Fitting a nanobody to a Bacteroides DUF2693 protein

An aspartate sits on a helix of this target, its negative charge flanked in sequence by a lysine and a phenylalanine. Nearby are strands bearing tryptophans and loops rich in arginine. The protein is a DUF2693 domain-containing protein from Bacteroides, possibly just one domain of it, and the binder is a nanobody. Every structure and every shift in binding described here is computed, and none has been checked by experiment.

The target sequence: MKRKIDKSKLESCKLVWKKRIAAEKGISEKCAEKTVQSCIELIERMLYGNAMIAFHKQDGTFCMEQGTLVGYEKDFHREFKITSRQMSVVYWSMEQHAWRRFMIGNLLEWKAIV

The starting nanobody: QVQLQESGGGLVQPGGSLRLSCAASGRTFSSGSMSWFRQAPGKEREFVAVARNFGNIKFYADSVQGRFTVSRDDAKNTVYLQMNSLKPEDTAVYYCAIATGGTGDDLSRYWGQGTQVTVSA

A model of the two together, with the target as the first chain:
């Protein structure tokens, strides 16, 4: 199965996300770009496997848990897509046994789980 | 827009059985998972069971494994919890929950009002 983010939509989404995050966080676009690129790579990983995801919740508390997008299309009966307007990314939490989400701008780091 | 109605709770003796139902109504929806939680007096709400469309995966809390069975009837938008070999510690308000979504950040979670299960001699 070849589940990839549409490349034409990808570049427009990355640009919008970068500008929004830089403005909202008061950081340079270069710093925001690193966060956006990390988030895209995380999404691509989660479409095919598991990742350990570290982020701050909206209340500022730290969260780190294992997540995936595997099963998204079957669970929701819909194709996974990204949009320029989205502010968060959904994932299935292996620890919480539920779909959850993190804010793109609050992503800290992640690591693939094999 | 989505409303959840639990039913099937009640008073039962230890060792007895109950079958809980949760029917979803409202707009057309696609559920990502259908799950059961419970909350005993003075305790936090805890996970009980989940049924996923993906792989027909079902997962249970350790405390209920082997005694409870979750199932779903997608034609009726209904999730069930068959509760066997009930114990006093199963006494709680049982809530159903569903998650729905559409795009990469579109996640809505809906909760029912709950149904009381009391296991008492």
């Amino acid at each position: 199965m070849k589940r990839k983010i549409d490349k034409s939509k990808l570049e427009s989404c990355k640009l919008v996300w970068k500008k929004r995050i830089a403005a909202e966080k008061g950081i340079s676009e270069k710093c925001a770009e690193k966060t956006v690129q990390s988030c895209i790579e995380l999404i691509e990983r989660m479409l095919y496997g598991n990742a350990m995801i570290a982020f701050h919740k909206q209340d500022g508390t730290f969260c780190m848990e294992q997540g995936t997008l595997v099963g998204y299309e079957k669970d929701f009966h819909r194709e996974f897509k990204i949009t320029s307007r989205q502010m968060s990314v959904v994932y299935w939490s292996m620890e919480q046994h539920a779909w959850r989400r993190f804010m793109i701008g609050n992503l800290l780091e992640w690591k693939a789980i094999v | 827009q989505v409303q959840l109605q639990e039913s099937g709770g009640g008073l039962v003796q230890p060792g007895g059985s109950l079958r809980l139902s949760c029917a979803a109504s409202g707009r057309t929806f696609s559920s990502g998972s259908m799950s059961w939680f419970r909350q005993a007096p003075g305790k936090e709400r805890e996970f009980v069971a989940v049924a996923r469309n993906f792989g027909n995966i079902k997962f249970y809390a350790d405390s209920v494994q082997g005694r409870f069975t979750v199932s779903r009837d997608d034609a009726k938008n209904t999730v069930y919890l068959q509760m066997n070999s009930l114990k006093p510690e199963d006494t709680a308000v049982y809530y159903c929950a569903i998650a729905t979504g559409g795009t990469g950040d579109d996640l809505s979670r809906y909760w029912g009002q709950g149904t009381q299960v009391t296991v008492s001699a």

Residues are numbered sequentially along each chain, without an antibody numbering scheme. Each round mutates the running best and is compared with it.

1. What does R109Y do in CDR3? It is predicted to strengthen binding, and it becomes the running best. Both the old arginine and the new tyrosine hydrogen-bond to the backbone of the target's Trp99, but the arginine also puts a positive charge near the target's Arg100. Tyrosine probably helps by keeping the bond without that repulsion.

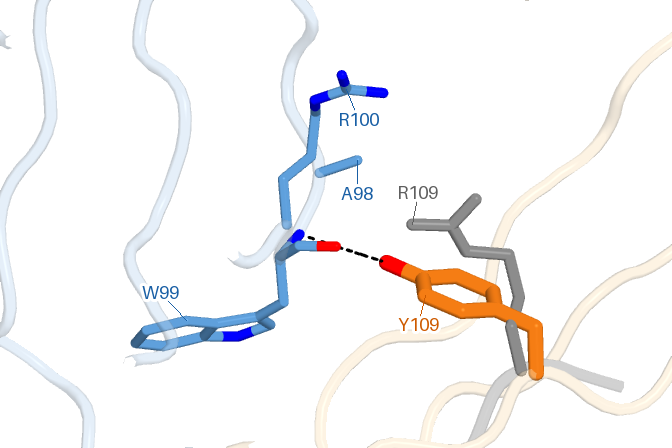
R109Y beside the target's Ala98, Trp99 and Arg100, with the old side chain in gray, the new one in orange and the target's residues in blue. The close-ups each come from a single predicted structure, whose polar contacts are dashed; the text goes by what most predictions agree on, which may be fewer bonds.

2. How do F54A in CDR2 and T103S in CDR3 fare together? Predicted binding is about the same, so the running best stays. The binder's Phe54 rests against the target's Val70, Gly71 and Lys74, while alanine reaches only Gly71 and keeps the backbone hydrogen bond to Asp75. The new serine bonds through its backbone to the target's Tyr72, which may offset the lost packing.

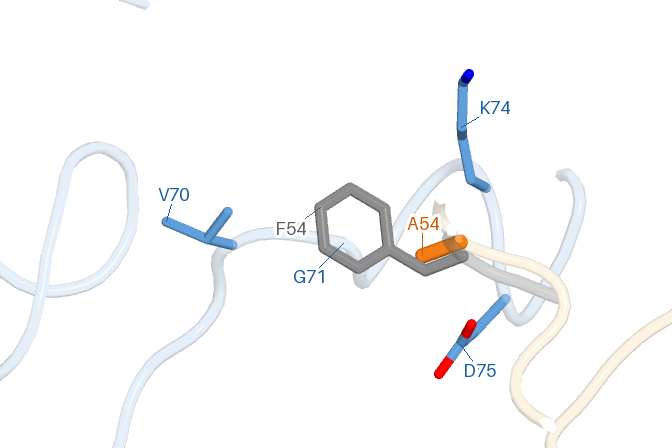
F54A with the target's Val70, Gly71, Lys74 and Asp75.

3. What about S30A in CDR1 with R52L in CDR2? This design is far less likely to bind, by the model, and is dropped. No reliable placement on the target emerges. In the running best, Ser30 hydrogen-bonds to the backbone of the target's Phe76, and Arg52 forms a salt bridge with its Asp75 while lying against its Trp92. Neither new side chain can make those polar bonds, though the two losses cannot be separated here.

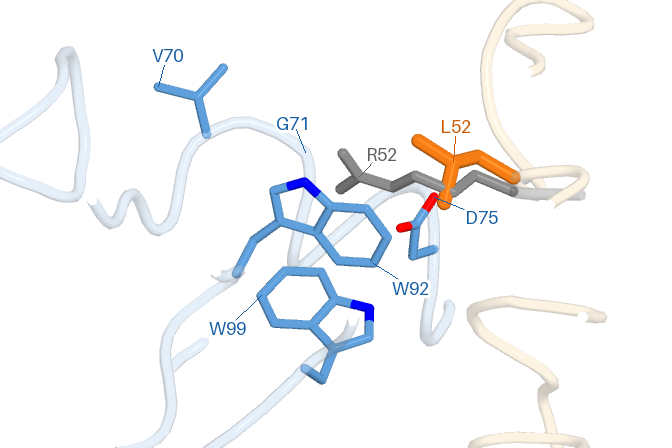
R52L with the target's Val70, Gly71, Asp75, Trp92 and Trp99.

4. What happens when CDR3 takes A99L and Y109W? The pair is predicted to weaken binding greatly and is discarded. The leucine reaches the target's Trp99, but the new tryptophan loses tyrosine's hydrogen bond to that residue and finds no lasting contact. The binder's Leu107 also leaves the target's Arg100, so the extra bulk may be displacing the loop.

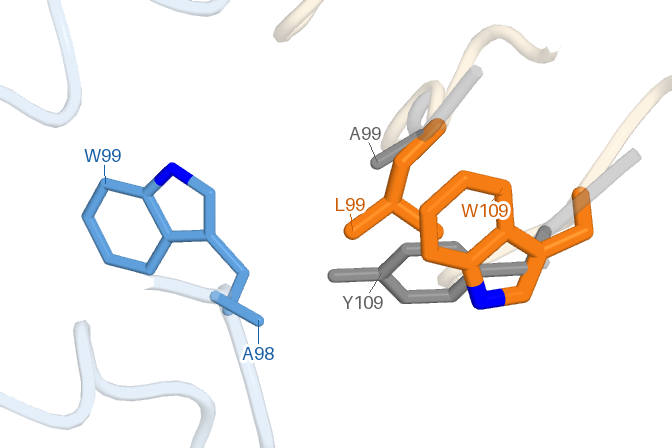
A99L and Y109W near the target's Ala98 and Trp99.

5. How does F54H compare? The model sees little difference, and Phe54 stays in the binder. Histidine keeps the packing on the target's Gly71 and Lys74 and the backbone bond to Asp75, giving up Val70. A smaller, more polar ring appears to serve about as well here.

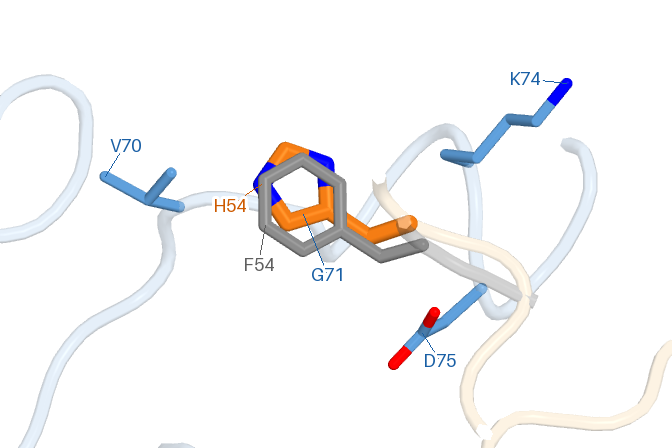
F54H with the target's Val70, Gly71, Lys74 and Asp75.

6. What comes of F54L with Y109R? Predicted binding weakens sharply, and neither mutation is kept. The model cannot settle on a bound arrangement. Restoring the binder's Arg109 undoes round 1, but the starting design has that arginine and still finds a pose, which points to Leu54. Since designs with alanine or histidine there hold up, the lost phenylalanine contacts do not explain the collapse.

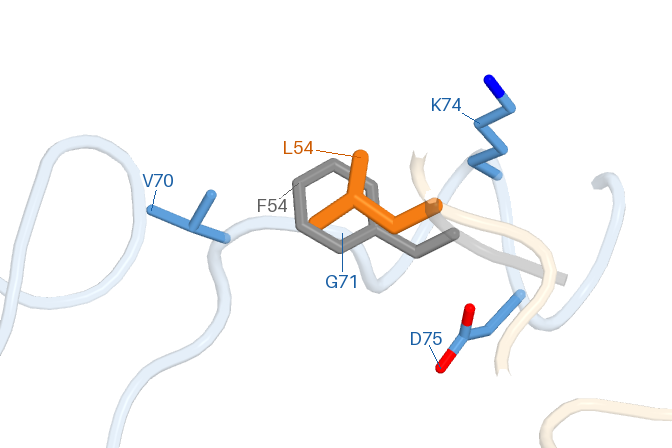
F54L with the target's Val70, Gly71, Lys74 and Asp75.

7. What does G102D do in CDR3? It leaves predicted binding essentially level and is not carried forward. The glycine only grazes the target's Tyr72 and Arg78, whereas the aspartate makes a backbone hydrogen bond to the target's Arg101. Meanwhile the binder's Ser30 and Asp105 each lose a hydrogen bond, so gain and loss may cancel.

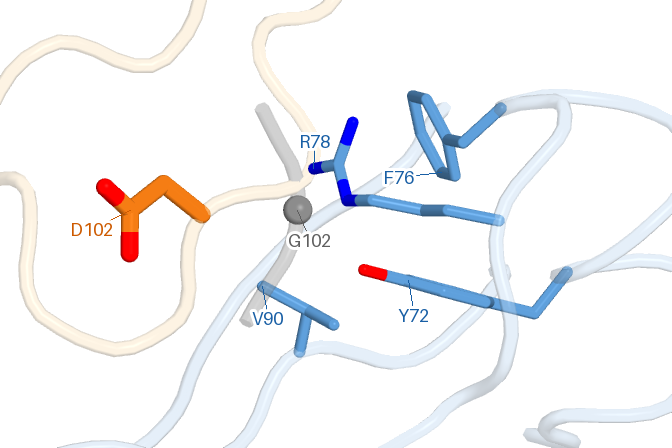
G102D with the target's Tyr72, Phe76, Arg78 and Val90.

8. How do N53W in CDR2 and G104D in CDR3 fare? The design is more likely to bind, by the model, and both mutations enter the running best. The tryptophan gives up asparagine's bonds to the target's Asp75 and His77, but spreads over Val70, Gly71 and Lys74 and hydrogen-bonds to the Gly71 backbone. The new aspartate only brushes the target's Thr83 and Arg85, while the binder's Ser33 gains bonds to Asp75. This round cannot say which mutation matters more.

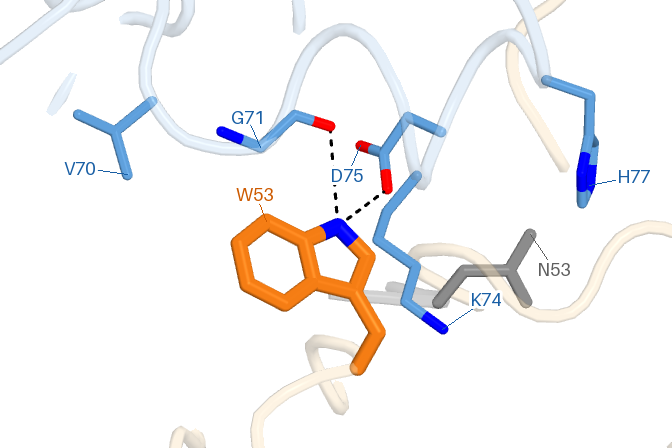
N53W with the target's Val70, Gly71, Lys74, Asp75 and His77.

9. What is the effect of D105S in CDR3? It is predicted to weaken binding and is set aside. The binder's Asp105 hydrogen-bonds to the target's Met87 and Ser88 and forms a salt bridge with its Arg101. Serine holds no steady contact, probably because it is too short to reach polar partners from here.

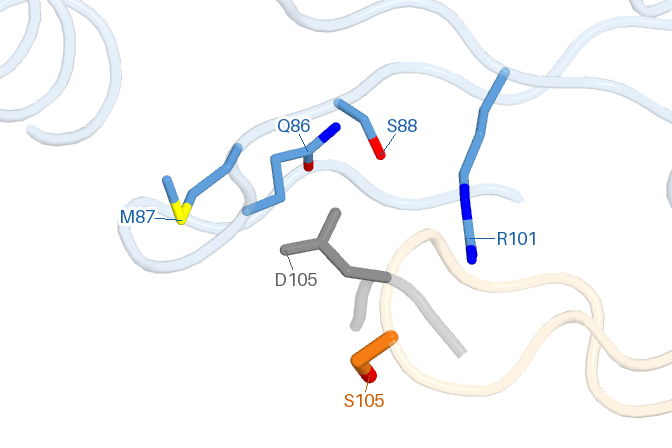
D105S with the target's Gln86, Met87, Ser88 and Arg101.

10. And G101L with D105N, both in CDR3? Together they are predicted to strengthen binding, giving a new running best. The leucine keeps glycine's backbone bond to the target's Arg78 and adds packing against Tyr72, Phe76, Arg78 and Val90, a largely greasy patch that suits it. The asparagine gives up aspartate's partners, including the salt bridge, and bonds to the target's Gln86 and Lys81 backbone. Filling the patch is a plausible source of the gain, but neither mutation is tested alone.

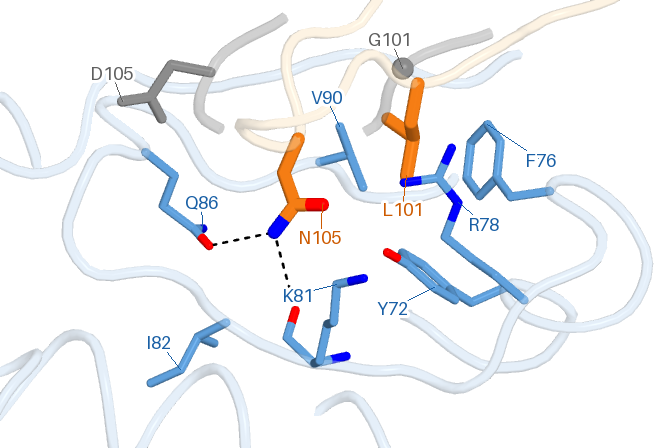
D105N and G101L, with the old binder laid onto the new pose, among the target's Tyr72, Phe76, Arg78, Lys81, Gln86 and Val90.

11. What do V50Y and W53E do in CDR2? They make the design less likely to bind, by the model, and are dropped. The tyrosine settles against the target's Trp92 and His97, which valine hardly reaches. The glutamate forms a salt bridge with the target's Lys74 and bonds to His77, but loses tryptophan's contacts with Gly71 and Asp75. The binder's Ser33 also lets go of Asp75, so the new contacts may come at the cost of the hold on that aspartate.

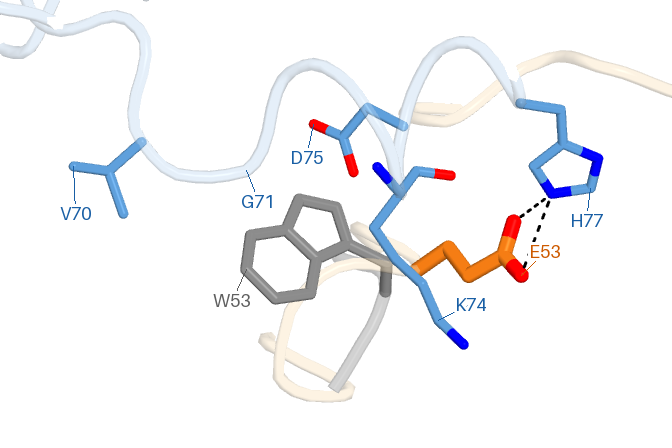
W53E with the target's Val70, Gly71, Lys74, Asp75 and His77.

12. How does I57S in CDR2 turn out? By the model it is more likely to bind, and it joins the running best. Neither isoleucine nor serine has a lasting contact with the target, so direct contacts do not explain this. The binder's Arg52 and Trp53 both gain contact with the target's Asp75, which suggests an indirect effect on how the loop sits.

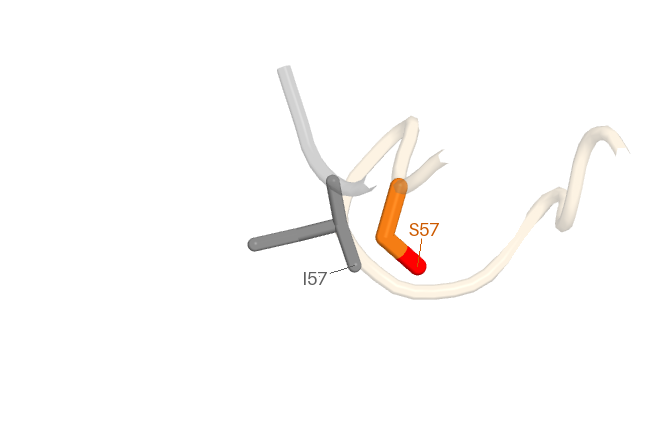
I57S, with no target residue close enough to be drawn.

13. What does W53R change? Predicted binding hardly moves, and the tryptophan stays. By now the binder's Trp53 lies along the target's Lys74, Asp75 and His77. Arginine loses His77 but still packs on the other two and hydrogen-bonds to their backbones. A long side chain that donates hydrogen bonds seems able to stand in for the ring.

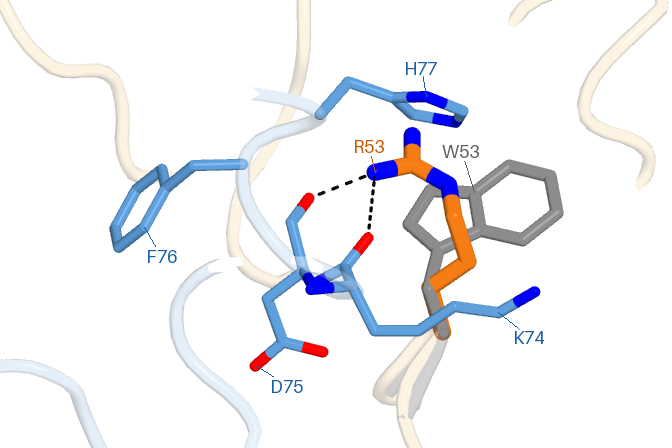
W53R with the target's Lys74, Asp75, Phe76 and His77.

14. What about S33G in CDR1? The design is about as likely to bind as before, by the model, so the running best is unchanged. The binder's Ser33 no longer has a steady contact with the target, and glycine makes none either, so there is apparently little to lose.

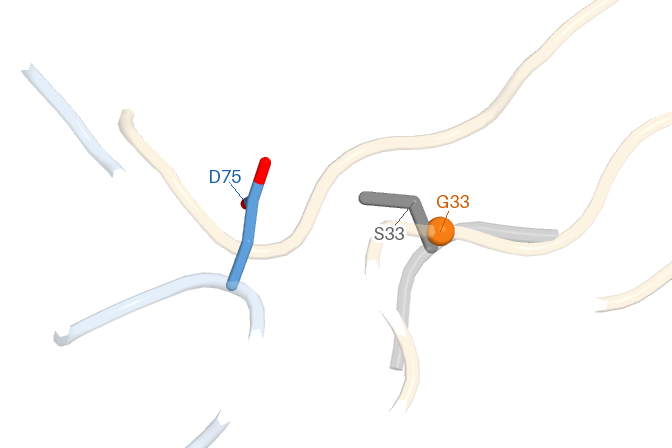
S33G near the target's Asp75.

15. How do R52I in CDR2 and T103D in CDR3 fare? They are predicted to weaken binding by a large margin and are not kept. Isoleucine still touches the target's Trp92, but the salt bridge to Asp75 is gone, and the binder's Trp53 loses Asp75 too. The new aspartate, like the threonine before it, only skims the target's Arg78 and Thr83. With round 3, this suggests that the binder's Arg52 is an anchor, although it is never changed alone.

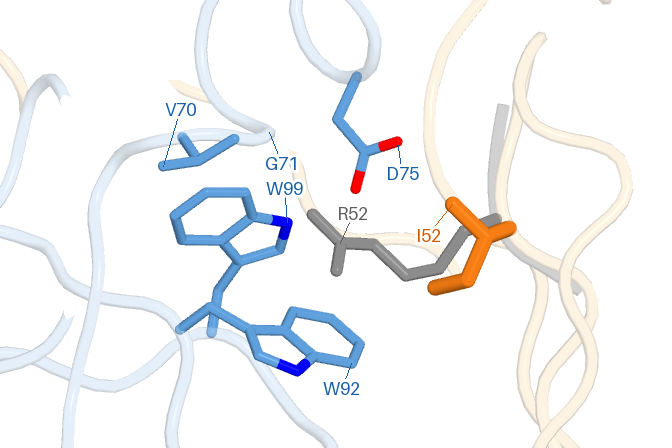
R52I with the target's Val70, Gly71, Asp75, Trp92 and Trp99.

16. What does D104Y do in CDR3? The design is less likely to bind, by the model, and the aspartate stays. In the running best, Asp104 now hydrogen-bonds to the target's Thr83 and forms a salt bridge with its Arg85. Tyrosine still packs on and bonds to Arg85 but cannot pair with its charge. The binder's Leu101 also loses the target's Val90, and its Asn105 loses Gln86.

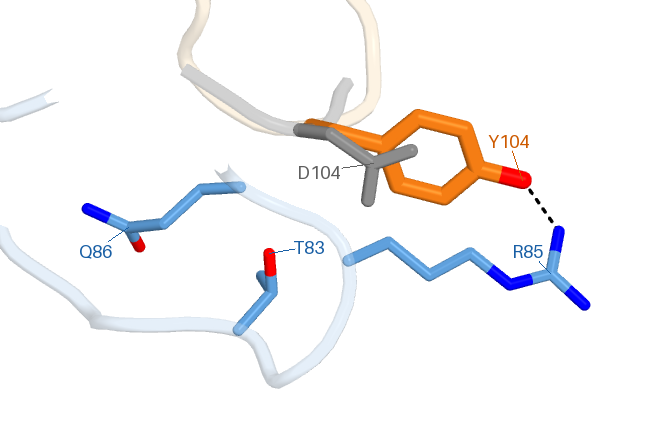
D104Y with the target's Thr83, Arg85 and Gln86.

17. And D104S at the same position? It too is predicted to weaken binding and is dropped. Serine only grazes the target's Thr83 and Gln86, and the binder's Leu101 and Asn105 lose the same contacts as before. With a large and a small neutral residue both falling short, the negative charge is probably what holds this stretch of loop in place.

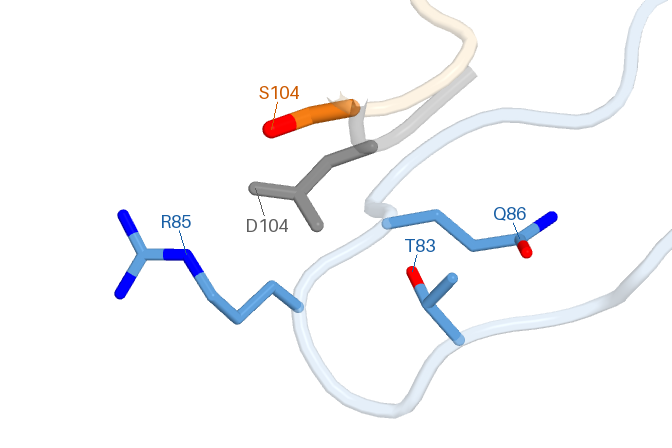
D104S with the target's Thr83, Arg85 and Gln86.

18. What comes of S33D in CDR1 with Y109I in CDR3? Predicted binding is roughly unchanged, and the running best stands. The new aspartate touches the target's Asp75, bringing like charges together. Isoleucine loses tyrosine's bond to the target's Trp99 and only brushes Arg100. Both changes look unfavorable, so the contacts do not account for the level result. It does fit the idea that round 1 helps mainly by removing a positive charge.

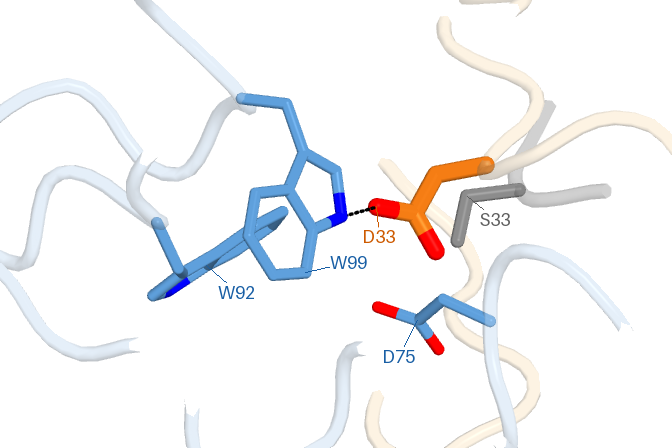
S33D with the target's Asp75, Trp92 and Trp99.

The best design overall is the one from round 12, carrying N53W, I57S, G101L, G104D, D105N and R109Y. The model places it on the target with confidence and finds it far more likely to bind than the starting nanobody.

Its sequence: QVQLQESGGGLVQPGGSLRLSCAASGRTFSSGSMSWFRQAPGKEREFVAVARWFGNSKFYADSVQGRFTVSRDDAKNTVYLQMNSLKPEDTAVYYCAIATLGTDNDLSYYWGQGTQVTVSA

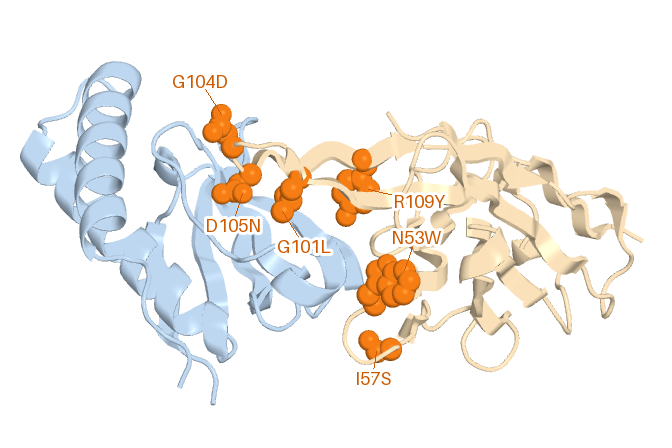
The whole final complex, with the target in pale blue, the binder in pale orange and the side chains that differ from the start as orange spheres.

So what does this target want? The predictions favor two charge pairs: the binder's Arg52 with the target's Asp75, and the binder's Asp104 with the target's Arg85. Along the target's helix, they favor a long or broad side chain at binder position 53, tryptophan or arginine, and phenylalanine or histidine at 54. Serine is preferred to isoleucine at 57, although it has no steady contact. The binder's Phe47, Val50 and Phe59 supply nonpolar cover for the target's Trp92 and His97.

In CDR3, the favored design has Leu101 against the target's Tyr72, Phe76 and Val90, and Leu107 against its Val90, Trp99, Arg100 and Arg101. Binder position 105 appears to need a polar side chain with more reach than serine, and 109 an uncharged one such as tyrosine. The predictions argue against a nonpolar replacement for the binder's Arg52, leucine at 54, a neutral residue at 104, added bulk at 99 and 109 together, and a positive charge facing the target's Arg100.